The target is a DUF6176 family protein from Halorubellus.

Target sequence: MTEVQLARCEVRSGKEDRIRDWYETLANDRFSETAASLVSEGTLTESAFLQQNEGGASYLYVLMEWTDSDDAPPSADETLAIVEEHHDVLAETLVGEDWEELEPLGHMVNPER

Starting minibinder sequence: SGKRWRKLIAAVVEYLSDKLTEEEKEEIKSIFDQVLDENPGMSQMEIRLLLLFFMPQIKEGNLDKIRALVQ

Every structure here is computed, and every binding outcome is inferred from those models rather than measured.

## Candidate 1: M45→R

Under M45→R, in binder helix 3, predicted affinity goes down relative to the reference, the best design so far, which here is the starting sequence. Methionine rests against target Q5, A7, M64 and E101, and its backbone hydrogen-bonds to Q5. With arginine, the binder cannot be placed reliably, perhaps because a charged group suits this partly nonpolar site poorly. M45 stays.

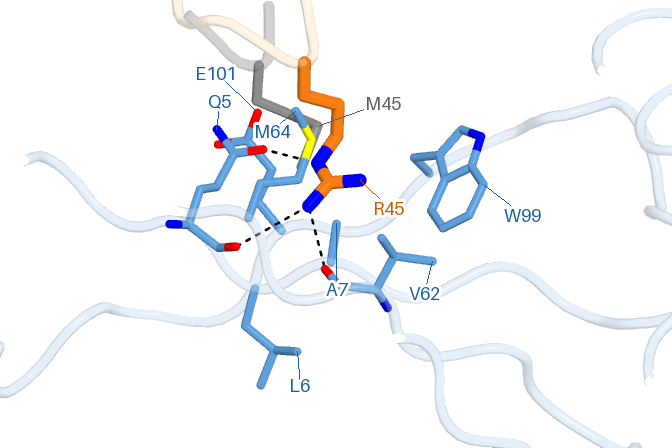
M45→R near target Q5, A7, M64, W99 and E101, with the old side chain gray, the new one orange and target residues blue. Each close-up shows one of several predicted models, with close polar atoms joined by dashes; the discussion ignores those that don't recur across predictions.

## Candidate 2: K59→S

For K59→S, in helix 3, the direction of predicted binding is downward. Lysine forms salt bridges with target E84 and D88, whereas the short, neutral serine only grazes E84. Losing this charge pairing probably outweighs the contacts gained elsewhere, and the reference stands.

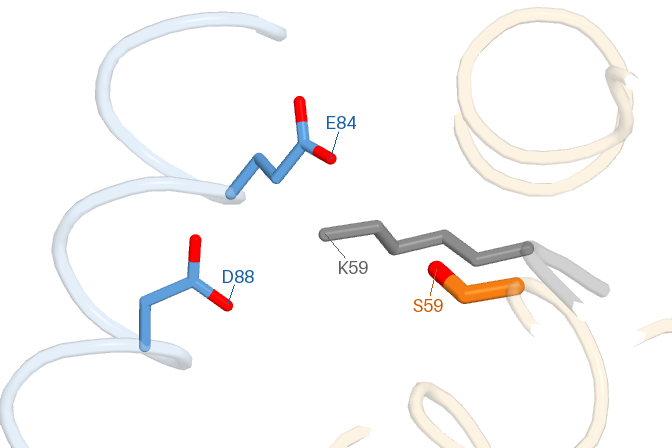
K59→S beside target E84 and D88.

## Candidate 3: K3→R, K7→R and Y15→R

Engineered into helix 1 of the reference, K3→R, K7→R and Y15→R loosen modelled binding. R3 keeps the backbone hydrogen bond to target D70 but no longer packs there. R7 bonds to the backbone of target A72, and R15 adds a salt bridge to target E84 while still lying against L80 and A81. These mostly favorable contacts do not explain the decline, and the set is dropped.

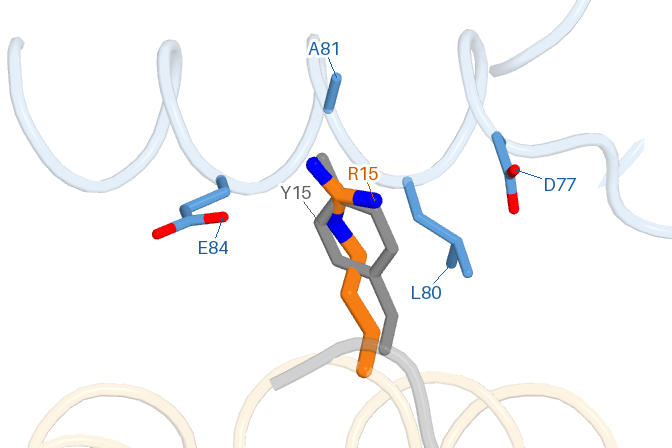
Y15→R among target D77, L80, A81 and E84.

## Candidate 4: L16→Y, L52→W and K59→R

With L16→Y in helix 1 and L52→W and K59→R in helix 3, the design is expected to be a far superior binder. Y16 keeps leucine's contact with target E84 and adds a hydrogen bond to it. Where L52 meets only target H87, the broad tryptophan ring spans H86, H87 and L90, and a backbone hydrogen bond to H87 appears. R59 preserves the salt bridges to target E84 and D88.

Wider packing and added hydrogen bonding plausibly both help, although no single substitution can be credited. All three pass into the new reference.

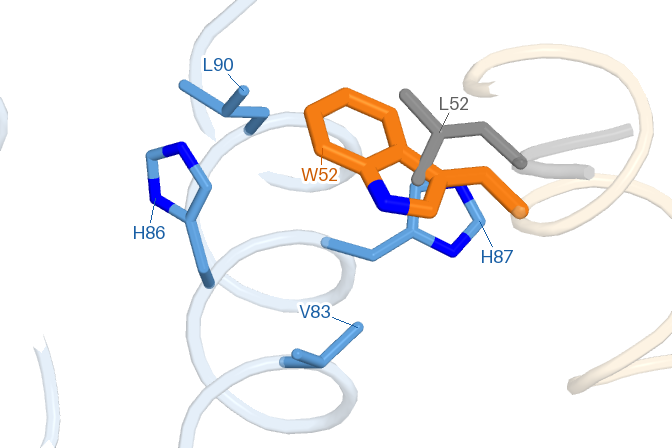
L52→W against target V83, H86, H87 and L90.

## Candidate 5: L8→F, A11→I and M55→V

The combined effect of L8→F and A11→I in helix 1 and M55→V in helix 3 is to lower predicted affinity sharply. F8 trades target E41 for S40 and P73, and I11 reaches target P73 and A76, where alanine made little contact. V55 exchanges target V83 for L80, while binder R4 loses its packing against target S40 and E41. The added bulk may unsettle helix 1, but its effect cannot be separated from that of V55. None is kept.

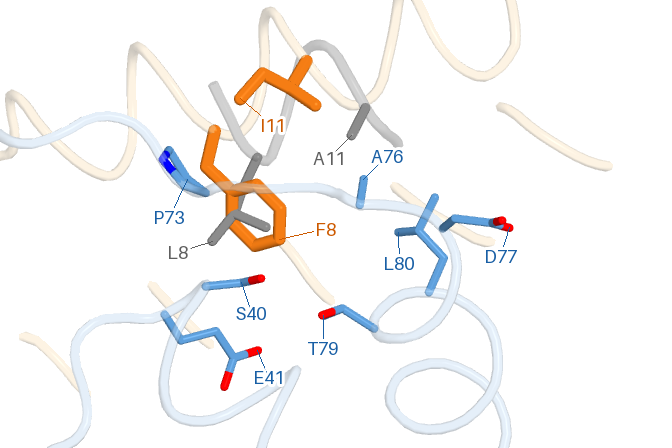
L8→F and A11→I near target S40, E41, P73, A76 and L80.

## Candidate 6: K3→E

The K3→E variant, altered early in helix 1, looks neither better nor worse than the reference in the predictions. Lysine lies against target D70 and bonds to it through the backbone, while glutamate scarcely reaches it. That contact therefore seems dispensable. The reference keeps K3.

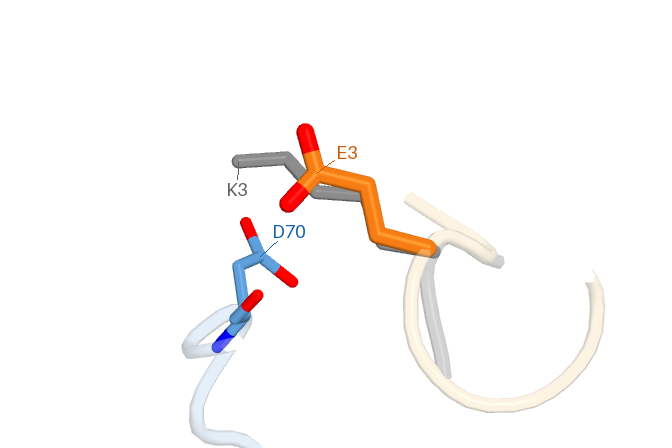
K3→E beside target D70.

## Candidate 7: R4→H, W5→H and L8→H

Under R4→H, W5→H and L8→H, all in helix 1, computed affinity falls steeply. R4 hydrogen-bonds to the target backbone at V39 and S69, whereas the shorter H4 bonds at S40 and G42. H5 largely gives up tryptophan's packing against target E41 and W66, and H8 adds hydrogen bonding to target S40. The new polar contacts apparently cannot replace the reach and nonpolar surface of the original side chains, which are retained.

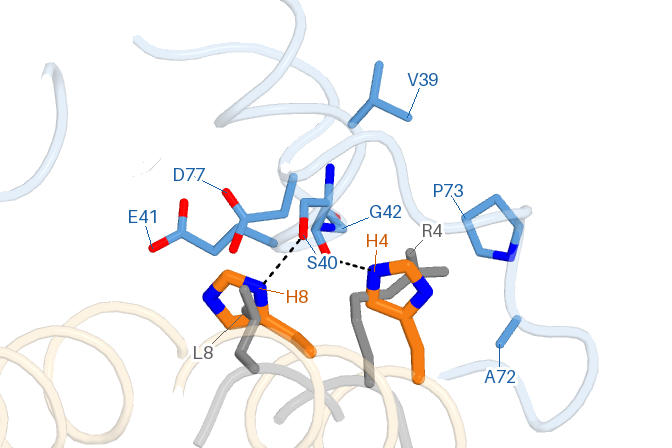
R4→H and L8→H near target V39, S40, E41, G42 and A72.

## Candidate 8: S43→T

For S43→T, in the loop before helix 3, predicted binding shows no clear movement. Serine hydrogen-bonds to target Q5 and E101. Threonine, which also carries a hydroxyl, keeps the bond to E101 and simply leans on Q5. The exchange appears even, and S43 stays.

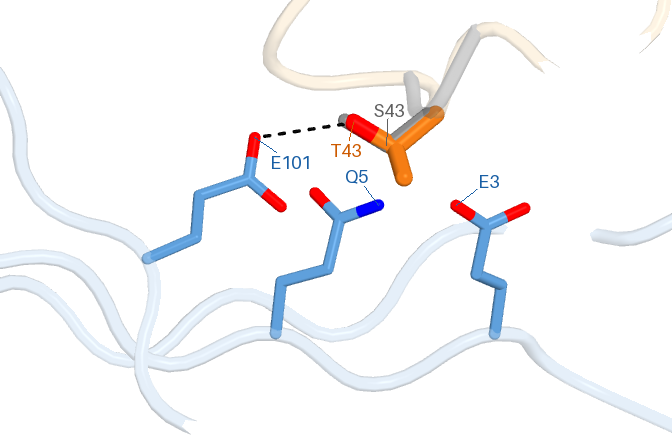
S43→T near target E3, Q5 and E101.

## Candidate 9: K3→H

Introduced into helix 1, K3→H preserves modelled binding. Packing against target D70 is lost, but the backbone hydrogen bond, which needs no particular side chain, remains. Together with K3→E, this suggests that charge matters little here. The reference is unchanged.

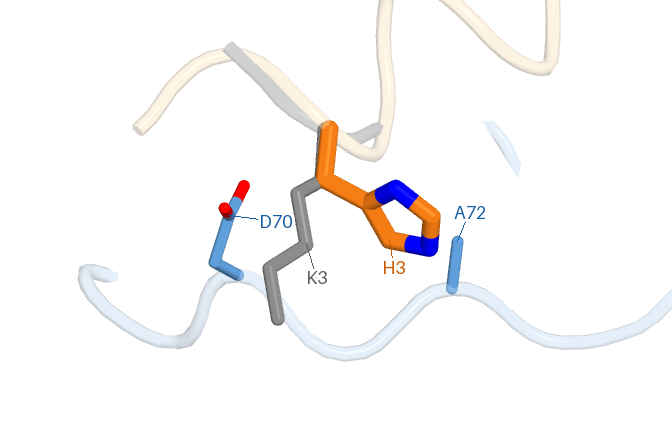
K3→H near target D70 and A72.

## Candidate 10: R48→E

With R48→E installed in helix 3, the design is predicted to be a far inferior binder. Arginine forms salt bridges with target E41 and E46, hydrogen-bonds to T43 and lies against W66. Of these, glutamate keeps only the W66 contact, and it brings a negative charge close to E41. Since this substitution is made alone, it is good evidence that attraction has turned to repulsion at an important site. R48 stays.

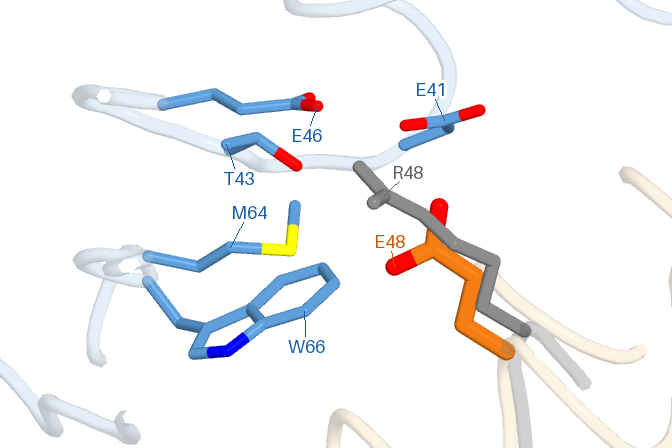
R48→E among target E41, T43, E46, M64 and W66.

## Candidate 11: Q44→K

Q44→K, at the start of helix 3, leaves expected affinity essentially unchanged. Glutamine touches target E3 and W66, with a backbone hydrogen bond to E3. Lysine keeps the W66 contact, forms a salt bridge with E3 and bonds to the backbone of target T67. The new charge pair may only repay the cost of shedding water, and it is not adopted.

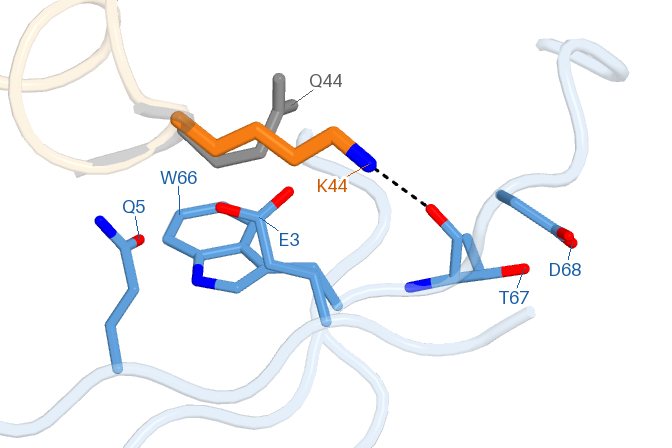
Q44→K near target E3, W66 and T67.

## Candidate 12: Y15→V, Q44→M and R59→G

The variant with Y15→V in helix 1 and Q44→M and R59→G in helix 3 looks like a far worse binder than the reference in the predictions. No dependable bound arrangement emerges, so its contacts are unknown. Valine cannot reproduce tyrosine's hydrogen bond to target E84, and glycine both forfeits the salt bridges to target E84 and D88 and tends to weaken helices. Either could contribute, as could methionine replacing the glutamine beside target E3 and W66. All are discarded.

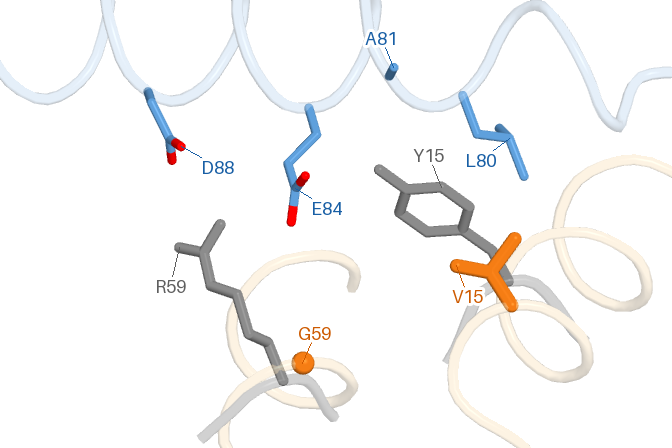
Y15→V and R59→G, with the variant laid onto the reference pose, near target L80, A81, E84 and D88.

## Candidate 13: K7→P, Y16→R and L49→V

Under K7→P and Y16→R in helix 1 and L49→V in helix 3, predicted affinity drops greatly. P7 loses lysine's contact with target P73. R16 replaces a hydrogen bond to target E84 with a salt bridge, and V49 still meets target W99. Proline lacks the amide hydrogen a helix needs, and distortion would fit the loss of contacts from binder R4 to target S69 and binder W5 to target W66. Its role is not isolated, however, and the whole set is rejected.

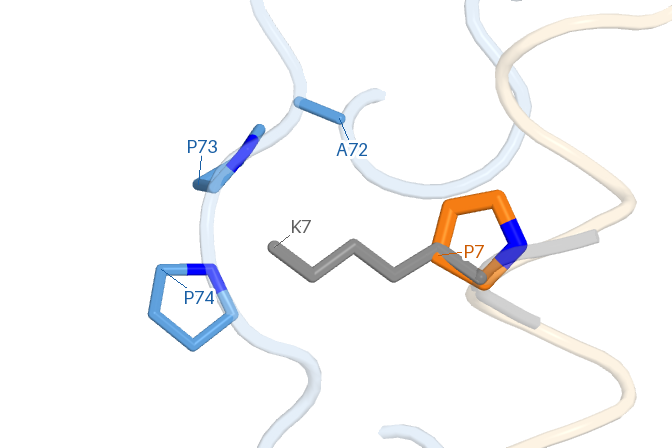
K7→P near target A72, P73 and P74.

## Candidate 14: L49→Q

For L49→Q, in helix 3, computed binding moves downward. Leucine sits against target W99, which glutamine only brushes, and binder R48 also loses its hydrogen bond to target T43. The aromatic surface probably prefers a nonpolar partner to an amide. L49 stays.

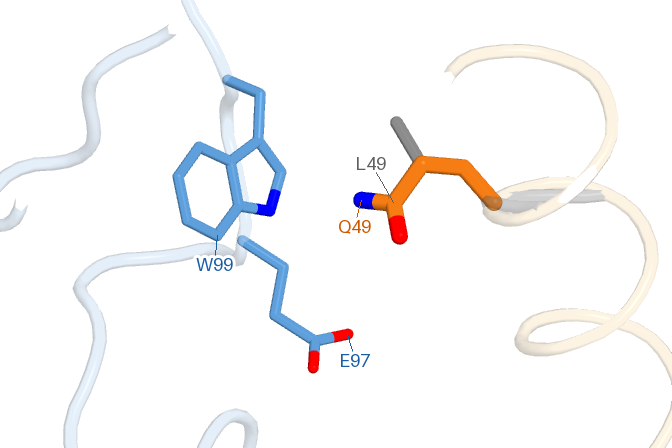
L49→Q near target E97 and W99.

## Candidate 15: M45→F

Built into helix 3 of the reference, M45→F tightens predicted binding. In this reference, methionine contacts target M64 and W99. Phenylalanine keeps these partners and the backbone hydrogen bond to target Q5, and also reaches A7 and E101. A rigid, uncharged ring seems to fill the site more completely, consistent with the poor showing of arginine at the same position. This candidate becomes the reference.

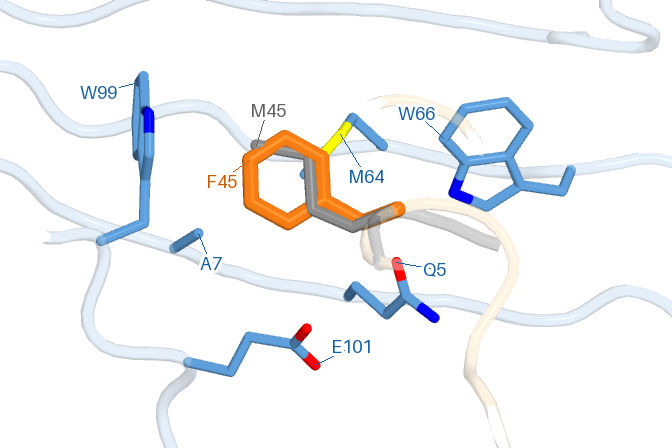
M45→F among target Q5, A7, M64, W99 and E101.

## Candidate 16: I9→M

With I9→M installed in helix 1, the design is expected to be an equivalent binder. Neither side chain makes lasting contact with the target, which probably explains why this nonpolar exchange matters so little. I9 is retained.

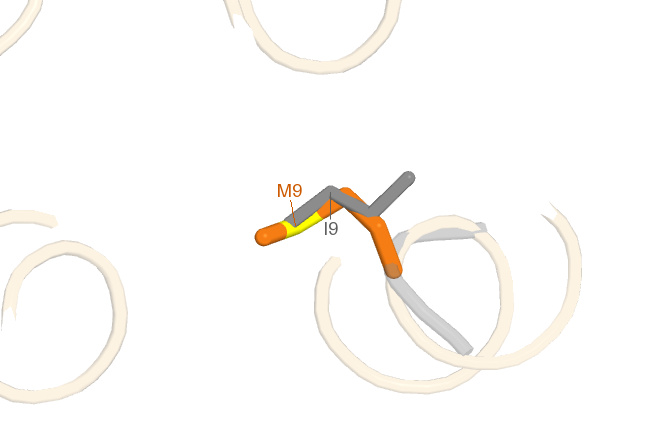
I9→M, with no target residue close enough to be drawn.

## Candidate 17: Y16→R, Q44→H and R59→Y

Together, Y16→R in helix 1 and Q44→H and R59→Y in helix 3 lower modelled affinity sharply. R16 forms a salt bridge with target E84, but Y59 merely rests against that residue, giving up arginine's charge pairing with E84 and D88. H44 leaves target E3 for E41, G42, T43 and M64. The lost pairing is a plausible cause, given K59→S, although the other substitutions may share responsibility. The reference stands.

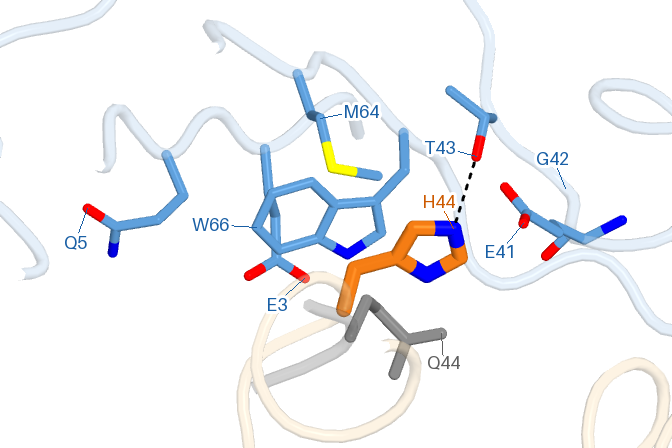
Q44→H near target E3, E41, G42, T43, M64 and W66.

## Candidate 18: S1→R, Y16→H and Q44→E

The variant with S1→R at the N terminus, Y16→H in helix 1 and Q44→E in helix 3 is predicted to bind less well than the reference. Position 1 hardly engages target D70 with either side chain. H16 keeps the hydrogen bond to target E84 but loses tyrosine's packing, and E44 sets a negative charge beside target E3. Repulsion and reduced packing may both count, and none of these substitutions is carried forward.

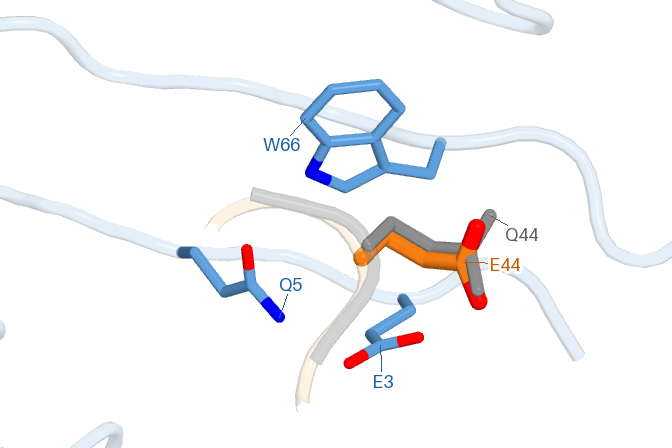
Q44→E near target E3, Q5 and W66.

## The resulting design

Candidate 15 is the best overall. It carries L16→Y, M45→F, L52→W and K59→R, has a confidently modelled interface, and is predicted to bind far better than the starting design.

Final sequence: SGKRWRKLIAAVVEYYSDKLTEEEKEEIKSIFDQVLDENPGMSQFEIRLLLWFFMPQIREGNLDKIRALVQ

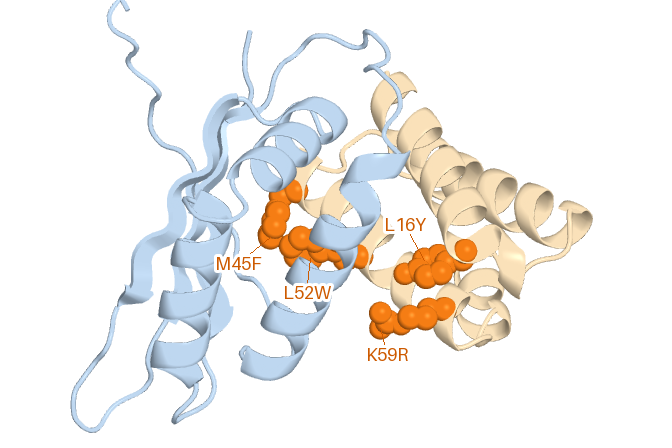
The final complex, with the target pale blue, the binder pale orange and the side chains that differ from the start as orange spheres.

## What the target asks of a binder

The predictions favor a helix 3 that combines well-placed positive charge with broad nonpolar packing. Binder position 48 suits arginine, facing target E41 and E46, and position 59 suits a long basic side chain, facing target E84 and D88. Phenylalanine is preferred at position 45, against target A7, M64 and W99, with nonpolar leucine nearby at 49. Tryptophan at 52, over target H86, H87 and L90, and tyrosine at 16, bonded to target E84, are favored as a group with binder R59.

In helix 1, the models support keeping R4, W5, L8 and Y15, though the evidence comes from combined substitutions. Binder positions 3, 9 and 43 tolerate the replacements tried, and 44 accepts lysine without gain. The clearest things to avoid are arginine at 45, an acid at 48, a polar amide at 49 and loss of the positive charge at 59. Proline in helix 1, extra bulk at 8 and 11, and glutamate at 44 are also suspect. Although the target surface is acidic, adding a salt bridge does not by itself raise predicted affinity: the models favor keeping the established charge pairs and improving the packing around them.